Researcher: The binder covers a mostly helical surface of a DUF4180 domain-containing protein from Deinococcaceae, where hydrophobic and charged side chains lie beside short loops.

The target sequence is MNHRIVQVGDQTYIEVTSSGTSLATEQDALDLIALSWEKGIPLLLLHRDVFTDAFFQLRSGVAGAVLQKFSNYNLKVAAIIPDRSSQHARFQELVGETSRGRTFAVFDARAAAEAWLLG

The starting minibinder, 63 residues long, is SEESERKLEFAARQIRNFVRNYARRLEEALRNGGGGIEKLIKKFEKMVRDMAYILRRVIRSLQ

A model of the two together, with the target as the first chain:
């Protein structure tokens, strides 16, 4: 996965895109947490191409385990997934445990995701 | 260097928060008659291994 550091005023976050690798396992989540610690930045913005269908098709707990790991390490994570995508609806179902949206939230567009991440 | 100190201080804060949260969950389990403590210990063991992995990556990033 590729990343860059984004500065907005006094705040920073890590923007993540796929470059042929995806968020599919707990190890991938652990690698994102490691990146957060390496940069000293607890705010992540994940683009749609980071998520695969396999992430959502296995309601056996893979996606839930990934989100729980983000919560355990106090990351605040925004995902940009267009509303017309079936992945958007699946994300809304998965975030039920974090219904207040303090740890993880899904948005249609960058502007909303960034505002929530920094707000 | 100052950057290295900042990253290590960030890591230290994350570790303290992590331990604090685990201690709270343990207290809740004891208050509930000890149900689920073995599962909580297993989760703690995995979380410590994961944290060691993260710390090794942080240390390498300082080199």
């Amino acid at each position: 996965m590729n990343h860059r550091i984004v500065q907005v005023g006094d705040q920073t976050y890590i923007e993540v895109t796929s470059s042929g690798t995806s968020l599919a396992t707990e190890q991938d989540a652990l690698d994102l947490i490691a990146l957060s610690w390496e940069k000293g930045i607890p705010l992540l913005l994940l683009h749609r191409d980071v998520f695969t269908d396999a992430f959502f098709q296995l309601r056996s707990g893979v996606a839930g385990a990934v989100l729980q790991k983000f919560s355990n390490y106090n990351l605040k994570v925004a995902a940009i997934i267009p509303d017309r995508s079936s992945q958007h609806a699946r994300f809304q179902e998965l975030v039920g445990e974090t219904s207040r949206g303090r740890t993880f939230a899904v948005f249609d567009a960058r502007a909303a995701a960034e505002a929530w991440l920094l707000g | 260097s100052e950057e290295s100190e900042r990253k290590l201080e960030f890591a230290a804060r994350q570790i303290r928060n992590f331990v604090r949260n685990y201690a709270r969950r343990l207290e809740e389990a004891l208050r509930n008659g000890g149900g689920g403590i073995e599962k909580l210990i297993k989760k703690f063991e995995k979380m410590v291994r994961d944290m060691a992995y993260i710390l090794r990556r942080v240390i390498r990033s300082l080199q």

How do they meet?

Modeller: The structures and binding outcomes here all come from computation, not experiment. The binder's first helix lays F10, A11, Q14 and I15 against the target's W37. Its second sets I54 among the target's L30, I33, A34, W37 and Y73, while D50 pairs with the target's K69, and R57 with its D31 and E38. Each trial modifies the best design so far, called the reference.

Researcher: What do the binder replacements M51V and L55M do?

Modeller: Predicted affinity increases, and this becomes the reference. The shorter V51 leaves the target's W37 and grazes its Y73, while M55 stays on W37. The binder's I54 loses Y73, so the contacts offer no clear explanation.

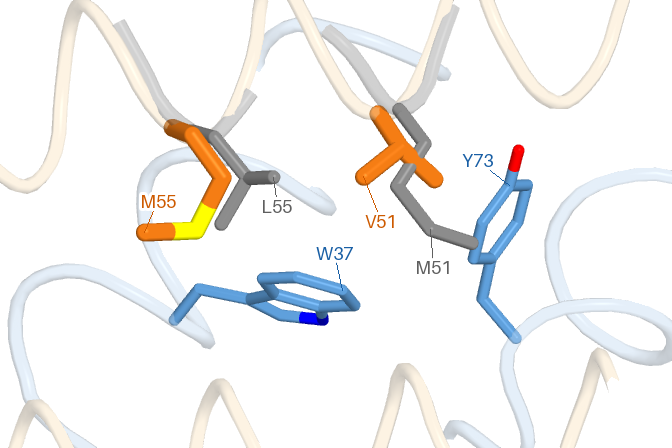
M51V and L55M beside W37 and Y73, with old side chains gray, new ones orange and target residues blue. Here and below, any dashes link polar atoms that lie close in one sampled model; the text follows the consensus of the predictions, so the two can differ.

Researcher: And Q14M with Y53H?

Modeller: The modelled interface deteriorates sharply. M14 still touches the target's W37, but H53 trades packing on L30 and a hydrogen bond to D31 for a bond to Q27. The binder's I54 also loses L30, so poorer coverage of that leucine may matter.

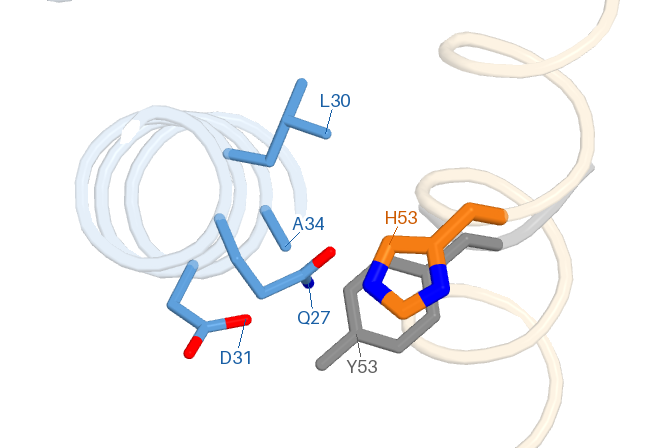
Y53H with the target's Q27, L30, D31 and A34.

Researcher: What about R6Q, Q14V, I15L and V58A?

Modeller: There is a large decrease in predicted affinity. Q6 loses a faint contact with the target's loop, while V14, L15 and A58 all still reach its W37. The binder's R57 loses its salt bridge to the target's E38, a possible cost that no single replacement can be blamed for.

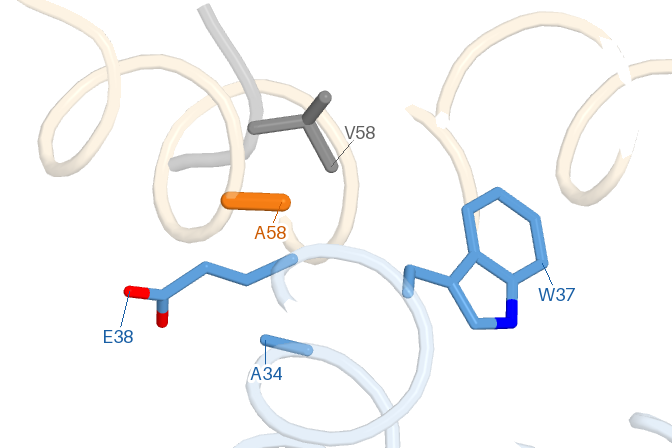
V58A with the target's A34, W37 and E38.

Researcher: How do K7R, Q14M, Y53F and I54V fare?

Modeller: Predicted affinity is essentially unchanged, and the reference stays. R7 moves from the target's E38 to K39, M14 adds N74, and V54 gives up I33. F53 cannot hydrogen-bond to D31 but keeps L30, suggesting that the hydroxyl is dispensable here. Since Q14M is tolerated in this combination, Y53H looks the likelier cause of the earlier decrease.

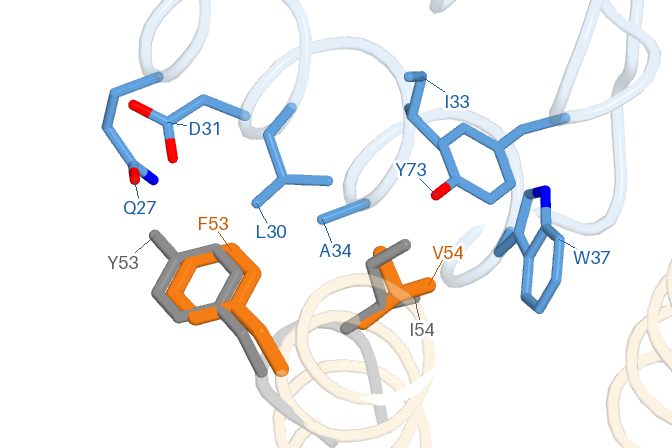
I54V and Y53F near the target's L30, D31, I33, A34 and W37.

Researcher: Suppose the binder takes F10L, Q14E, K46Q and D50S.

Modeller: The modelled interface deteriorates badly, leaving no reliable placement. In the reference, F10 spans the target's W37, G40 and P42, Q14 touches W37, and D50 pairs with K69. Removing the ring and that acid, while adding charge beside W37, may outweigh any relief from taking K46's charge away from K69.

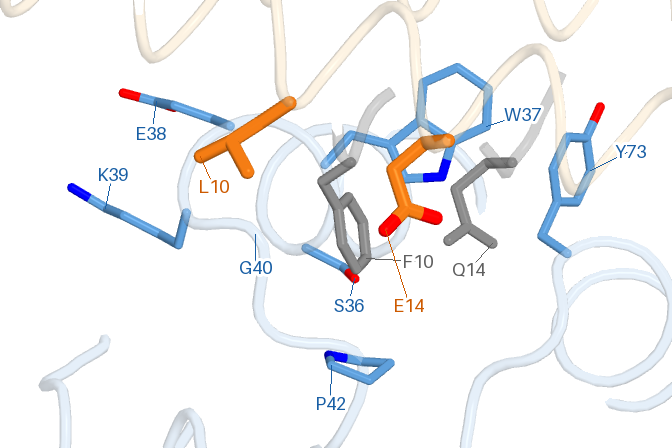
F10L and Q14E near the target's W37, E38, G40 and P42.

Researcher: What happens with R6L and M55R?

Modeller: Predicted affinity decreases steeply. Neither new side chain holds a target contact. R6 only brushes the target's K39 and G40 in the reference, whereas M55 rests on W37, so losing that hydrophobic packing to a charged residue is a plausible cause.

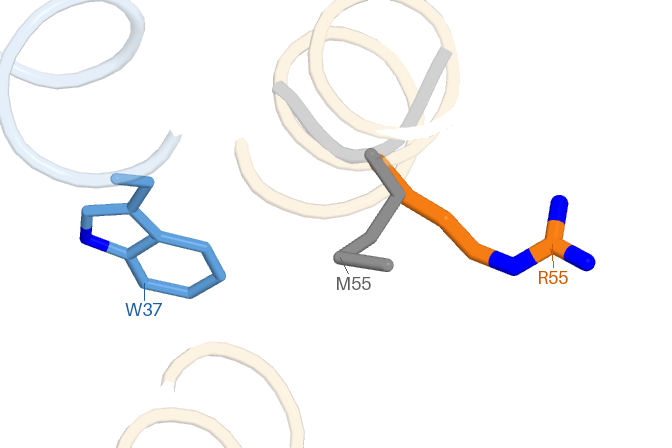
M55R beside the target's W37.

Researcher: Take K7L, Y53D, I54T and R57E.

Modeller: A severe deterioration of the modelled interface leaves the binder's position uncertain. Acids replace the partners of the target's D31 and E38, which probably repel them. L7 also cannot make K7's bond to the E38 backbone, and threonine brings polarity to a hydrophobic patch.

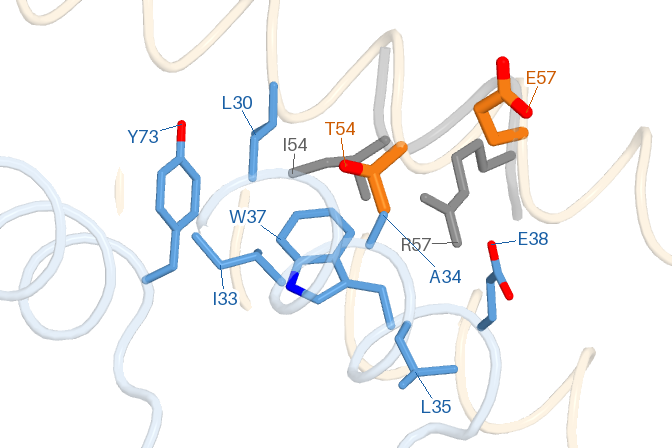
I54T and R57E, laid onto the earlier design's pose, near the target's L30, I33, A34, W37 and E38.

Researcher: And I15V, N17K, I54F and M55L?

Modeller: The modelled interface improves, making this the reference. F54 keeps isoleucine's contacts with the target's L30, I33, A34 and W37 and adds Y73, so the ring may fill the patch better. V15 and L55 stay on W37, and K17 only skims N74. The gain belongs to the group as a whole.

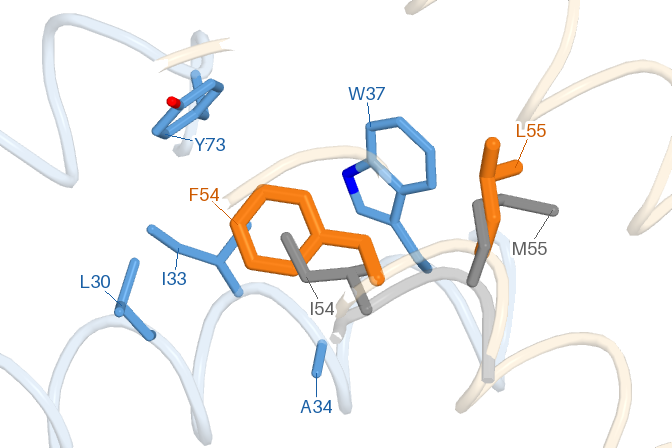
I54F and M55L with the target's L30, I33, A34, W37 and Y73.

Researcher: What comes of F10H, Q14V, K17H and Y53D?

Modeller: Predicted affinity decreases greatly, and no dependable binding geometry emerges. Positions 14 and 17 lie by the target's W37 and N74, but the likelier problems are a more polar ring at 10 against W37 and P42, and an acid replacing the tyrosine that bonds to the target's D31.

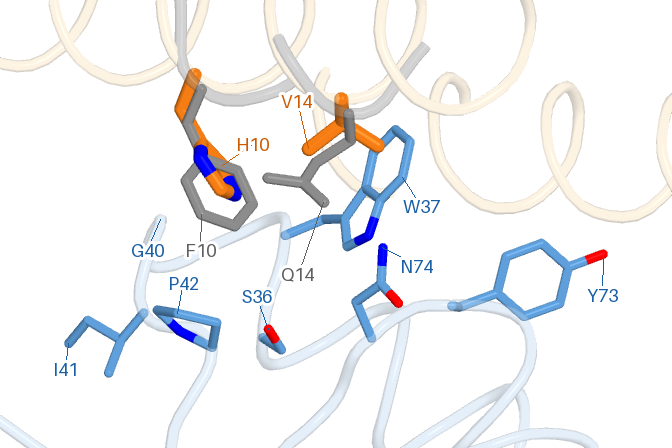
F10H and Q14V, laid onto the earlier design's pose, near the target's W37, G40, P42 and Y73.

Researcher: How about R6K, Y53N, L55I and R57S?

Modeller: The modelled interface deteriorates heavily, with no trustworthy arrangement. In the reference, R6 bonds to the target's K39 backbone and L55 touches W37. Those replacements are conservative, so I suspect the loss of Y53's ring and of R57's salt bridges to the target's D31 and E38.

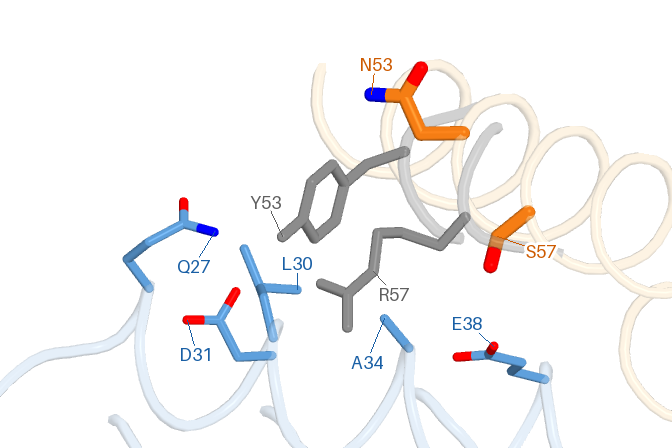
R57S and Y53N near the target's L30, D31, A34 and E38.

Researcher: What if the replacements are Q14L and R57D?

Modeller: Predicted affinity decreases drastically, and the binder cannot be placed with confidence. Leucine seems chemically reasonable where Q14 meets the target's W37. Aspartate at 57 probably turns attraction to the target's D31 and E38 into repulsion.

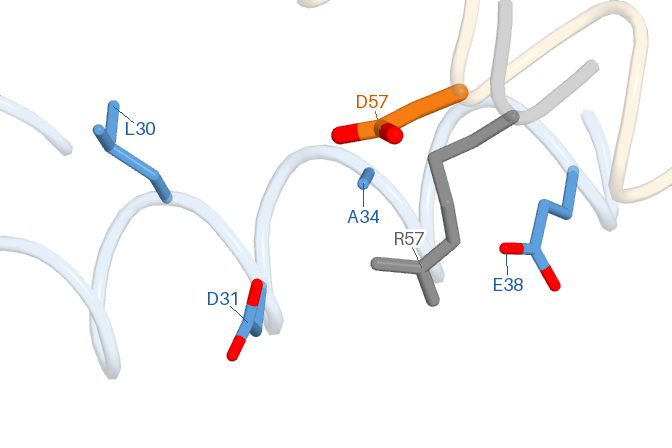
R57D, laid onto the earlier design's pose, with the target's L30, D31, A34 and E38.

Researcher: And D50F with R57K?

Modeller: Predicted affinity decreases. F50 spreads across the target's hydrophobic patch but forfeits the salt bridge to K69 and a hydrogen bond to Y73. K57 keeps the target's E38 and loses D31 and A34, while the binder's V15 and F18 leave W37. The added packing apparently does not repay these losses.

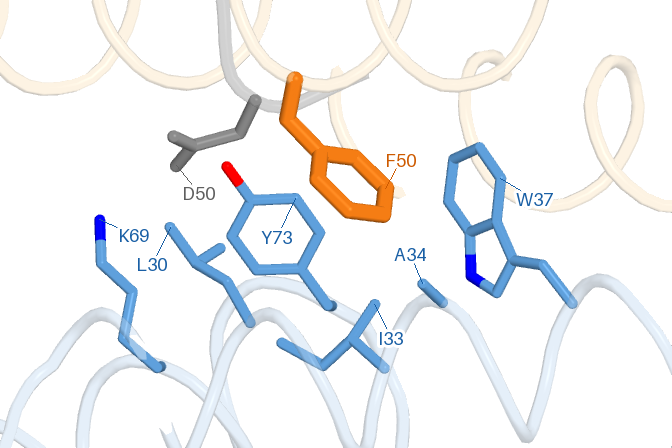
D50F with the target's L30, I33, W37, K69 and Y73.

Researcher: What do N21R, I37L, K46R and M47E bring?

Modeller: The modelled interface improves, and all four enter the reference. R21 reaches the target's N72 and bonds to its backbone, where N21 makes no lasting contact. E47 turns a glancing touch on the target's Y73 into a hydrogen bond. R46 gives up both a salt bridge to the target's E26 and an unfavorable closeness to K69, and the binder's L37 stays outside the interface. The new bonds may help, though none is tested alone.

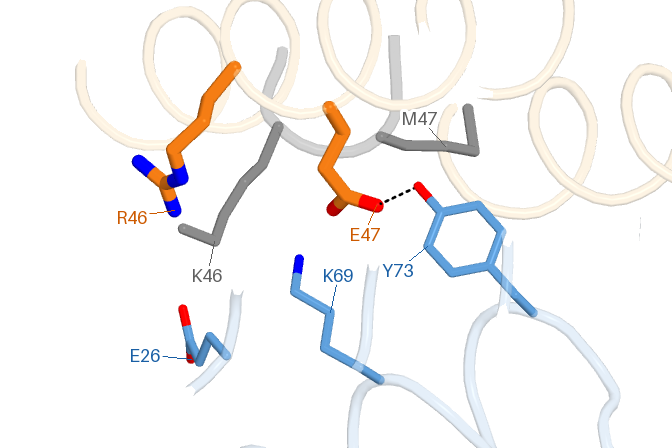
K46R and M47E with the target's E26, K69 and Y73.

Researcher: How does the design respond to F54S and R57N?

Modeller: With a large deterioration of the modelled interface. S54 keeps the target's A34 and W37 but loses L30, I33 and Y73, and neutral N57 has no salt bridge to E38. Both hydrophobic filling and charge pairing suffer, and either could be responsible.

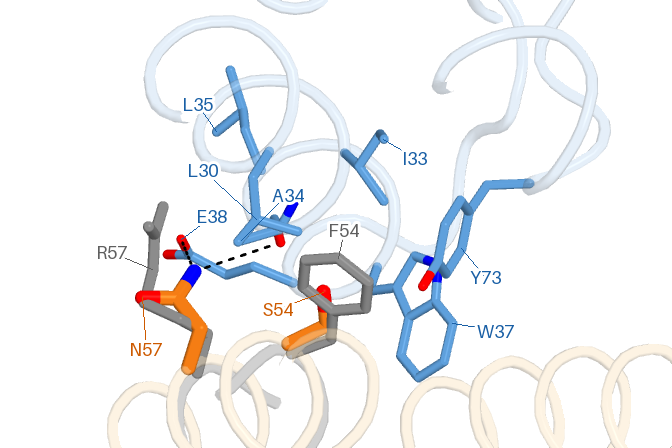
F54S and R57N near the target's L30, I33, W37, E38 and Y73.

Researcher: What about F10Y and D50R?

Modeller: Predicted affinity decreases. Y10 gains a hydrogen bond to the target's S36 but loses I41. R50 pairs with the target's E26, yet puts positive charge beside K69, which now pairs with the binder's E47. Both this and D50F hint that an acid suits position 50, though each comes with another replacement.

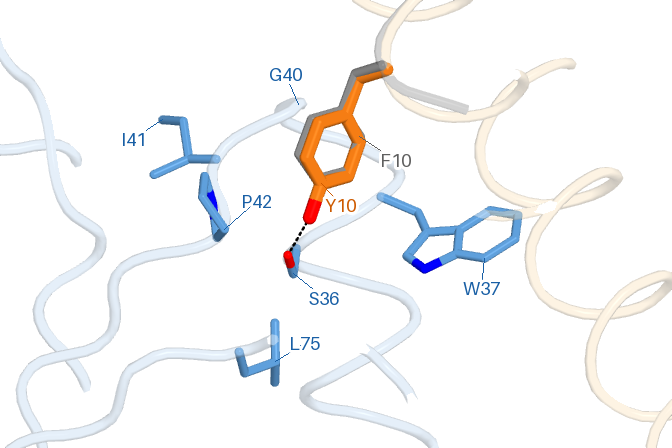
F10Y with the target's S36, W37, G40, I41 and P42.

Researcher: And K7T, F10E, V51I and F54T?

Modeller: The modelled interface deteriorates substantially. T7 keeps its bond to the target's E38 backbone, but E10 loses G40, I41 and P42, I51 leaves W37, and T54 loses L30 and Y73. Exchanging both aromatic rings for smaller polar groups probably leaves too much hydrophobic surface uncovered.

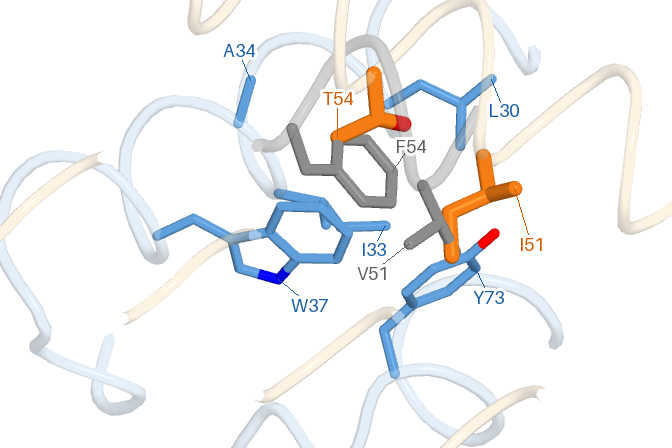
F54T and V51I with the target's L30, I33, A34, W37 and Y73.

Researcher: Which design is best overall?

Modeller: The reference carrying I15V, N17K, N21R, I37L, K46R, M47E, M51V and I54F, with position 55 back to leucine. Its interface is confidently modelled, and its predicted affinity is far above the start's.

Its sequence is SEESERKLEFAARQVRKFVRRYARRLEEALRNGGGGLEKLIKKFEREVRDVAYFLRRVIRSLQ

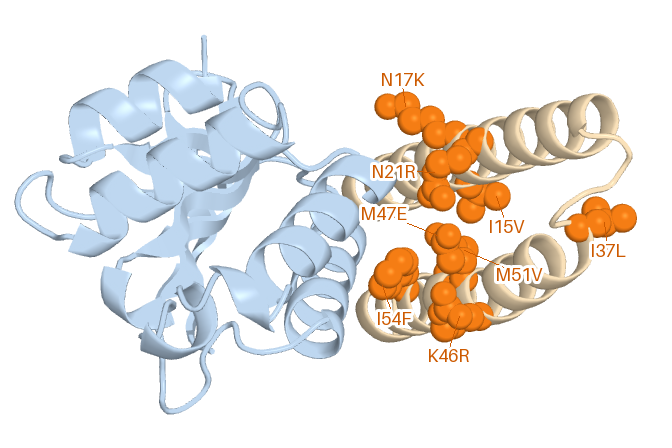
The final complex, with the target pale blue, the binder pale orange and side chains that differ from the start as orange spheres.

Researcher: What does this target want from a binder?

Modeller: The predictions favor hydrophobic side chains around the target's W37: phenylalanine at binder position 10 against the adjoining loop, phenylalanine at 54 reaching from L30 to Y73, and nonpolar support at 11, 15, 51, 55 and 58.

At the rim, they favor arginine at 57 facing the target's E38, aspartate at 50 facing K69, and tyrosine or phenylalanine at 53. The best design also bonds to the target's E38 to G40 backbone through R6 and K7, and to its N72, Y73 and N74 through R21, E47 and Q14.

They disfavor acids at 53 or 57, small polar residues at 10 or 54, and arginine at 50 or 55. Because replacements always come in groups, these preferences for individual positions remain inferences.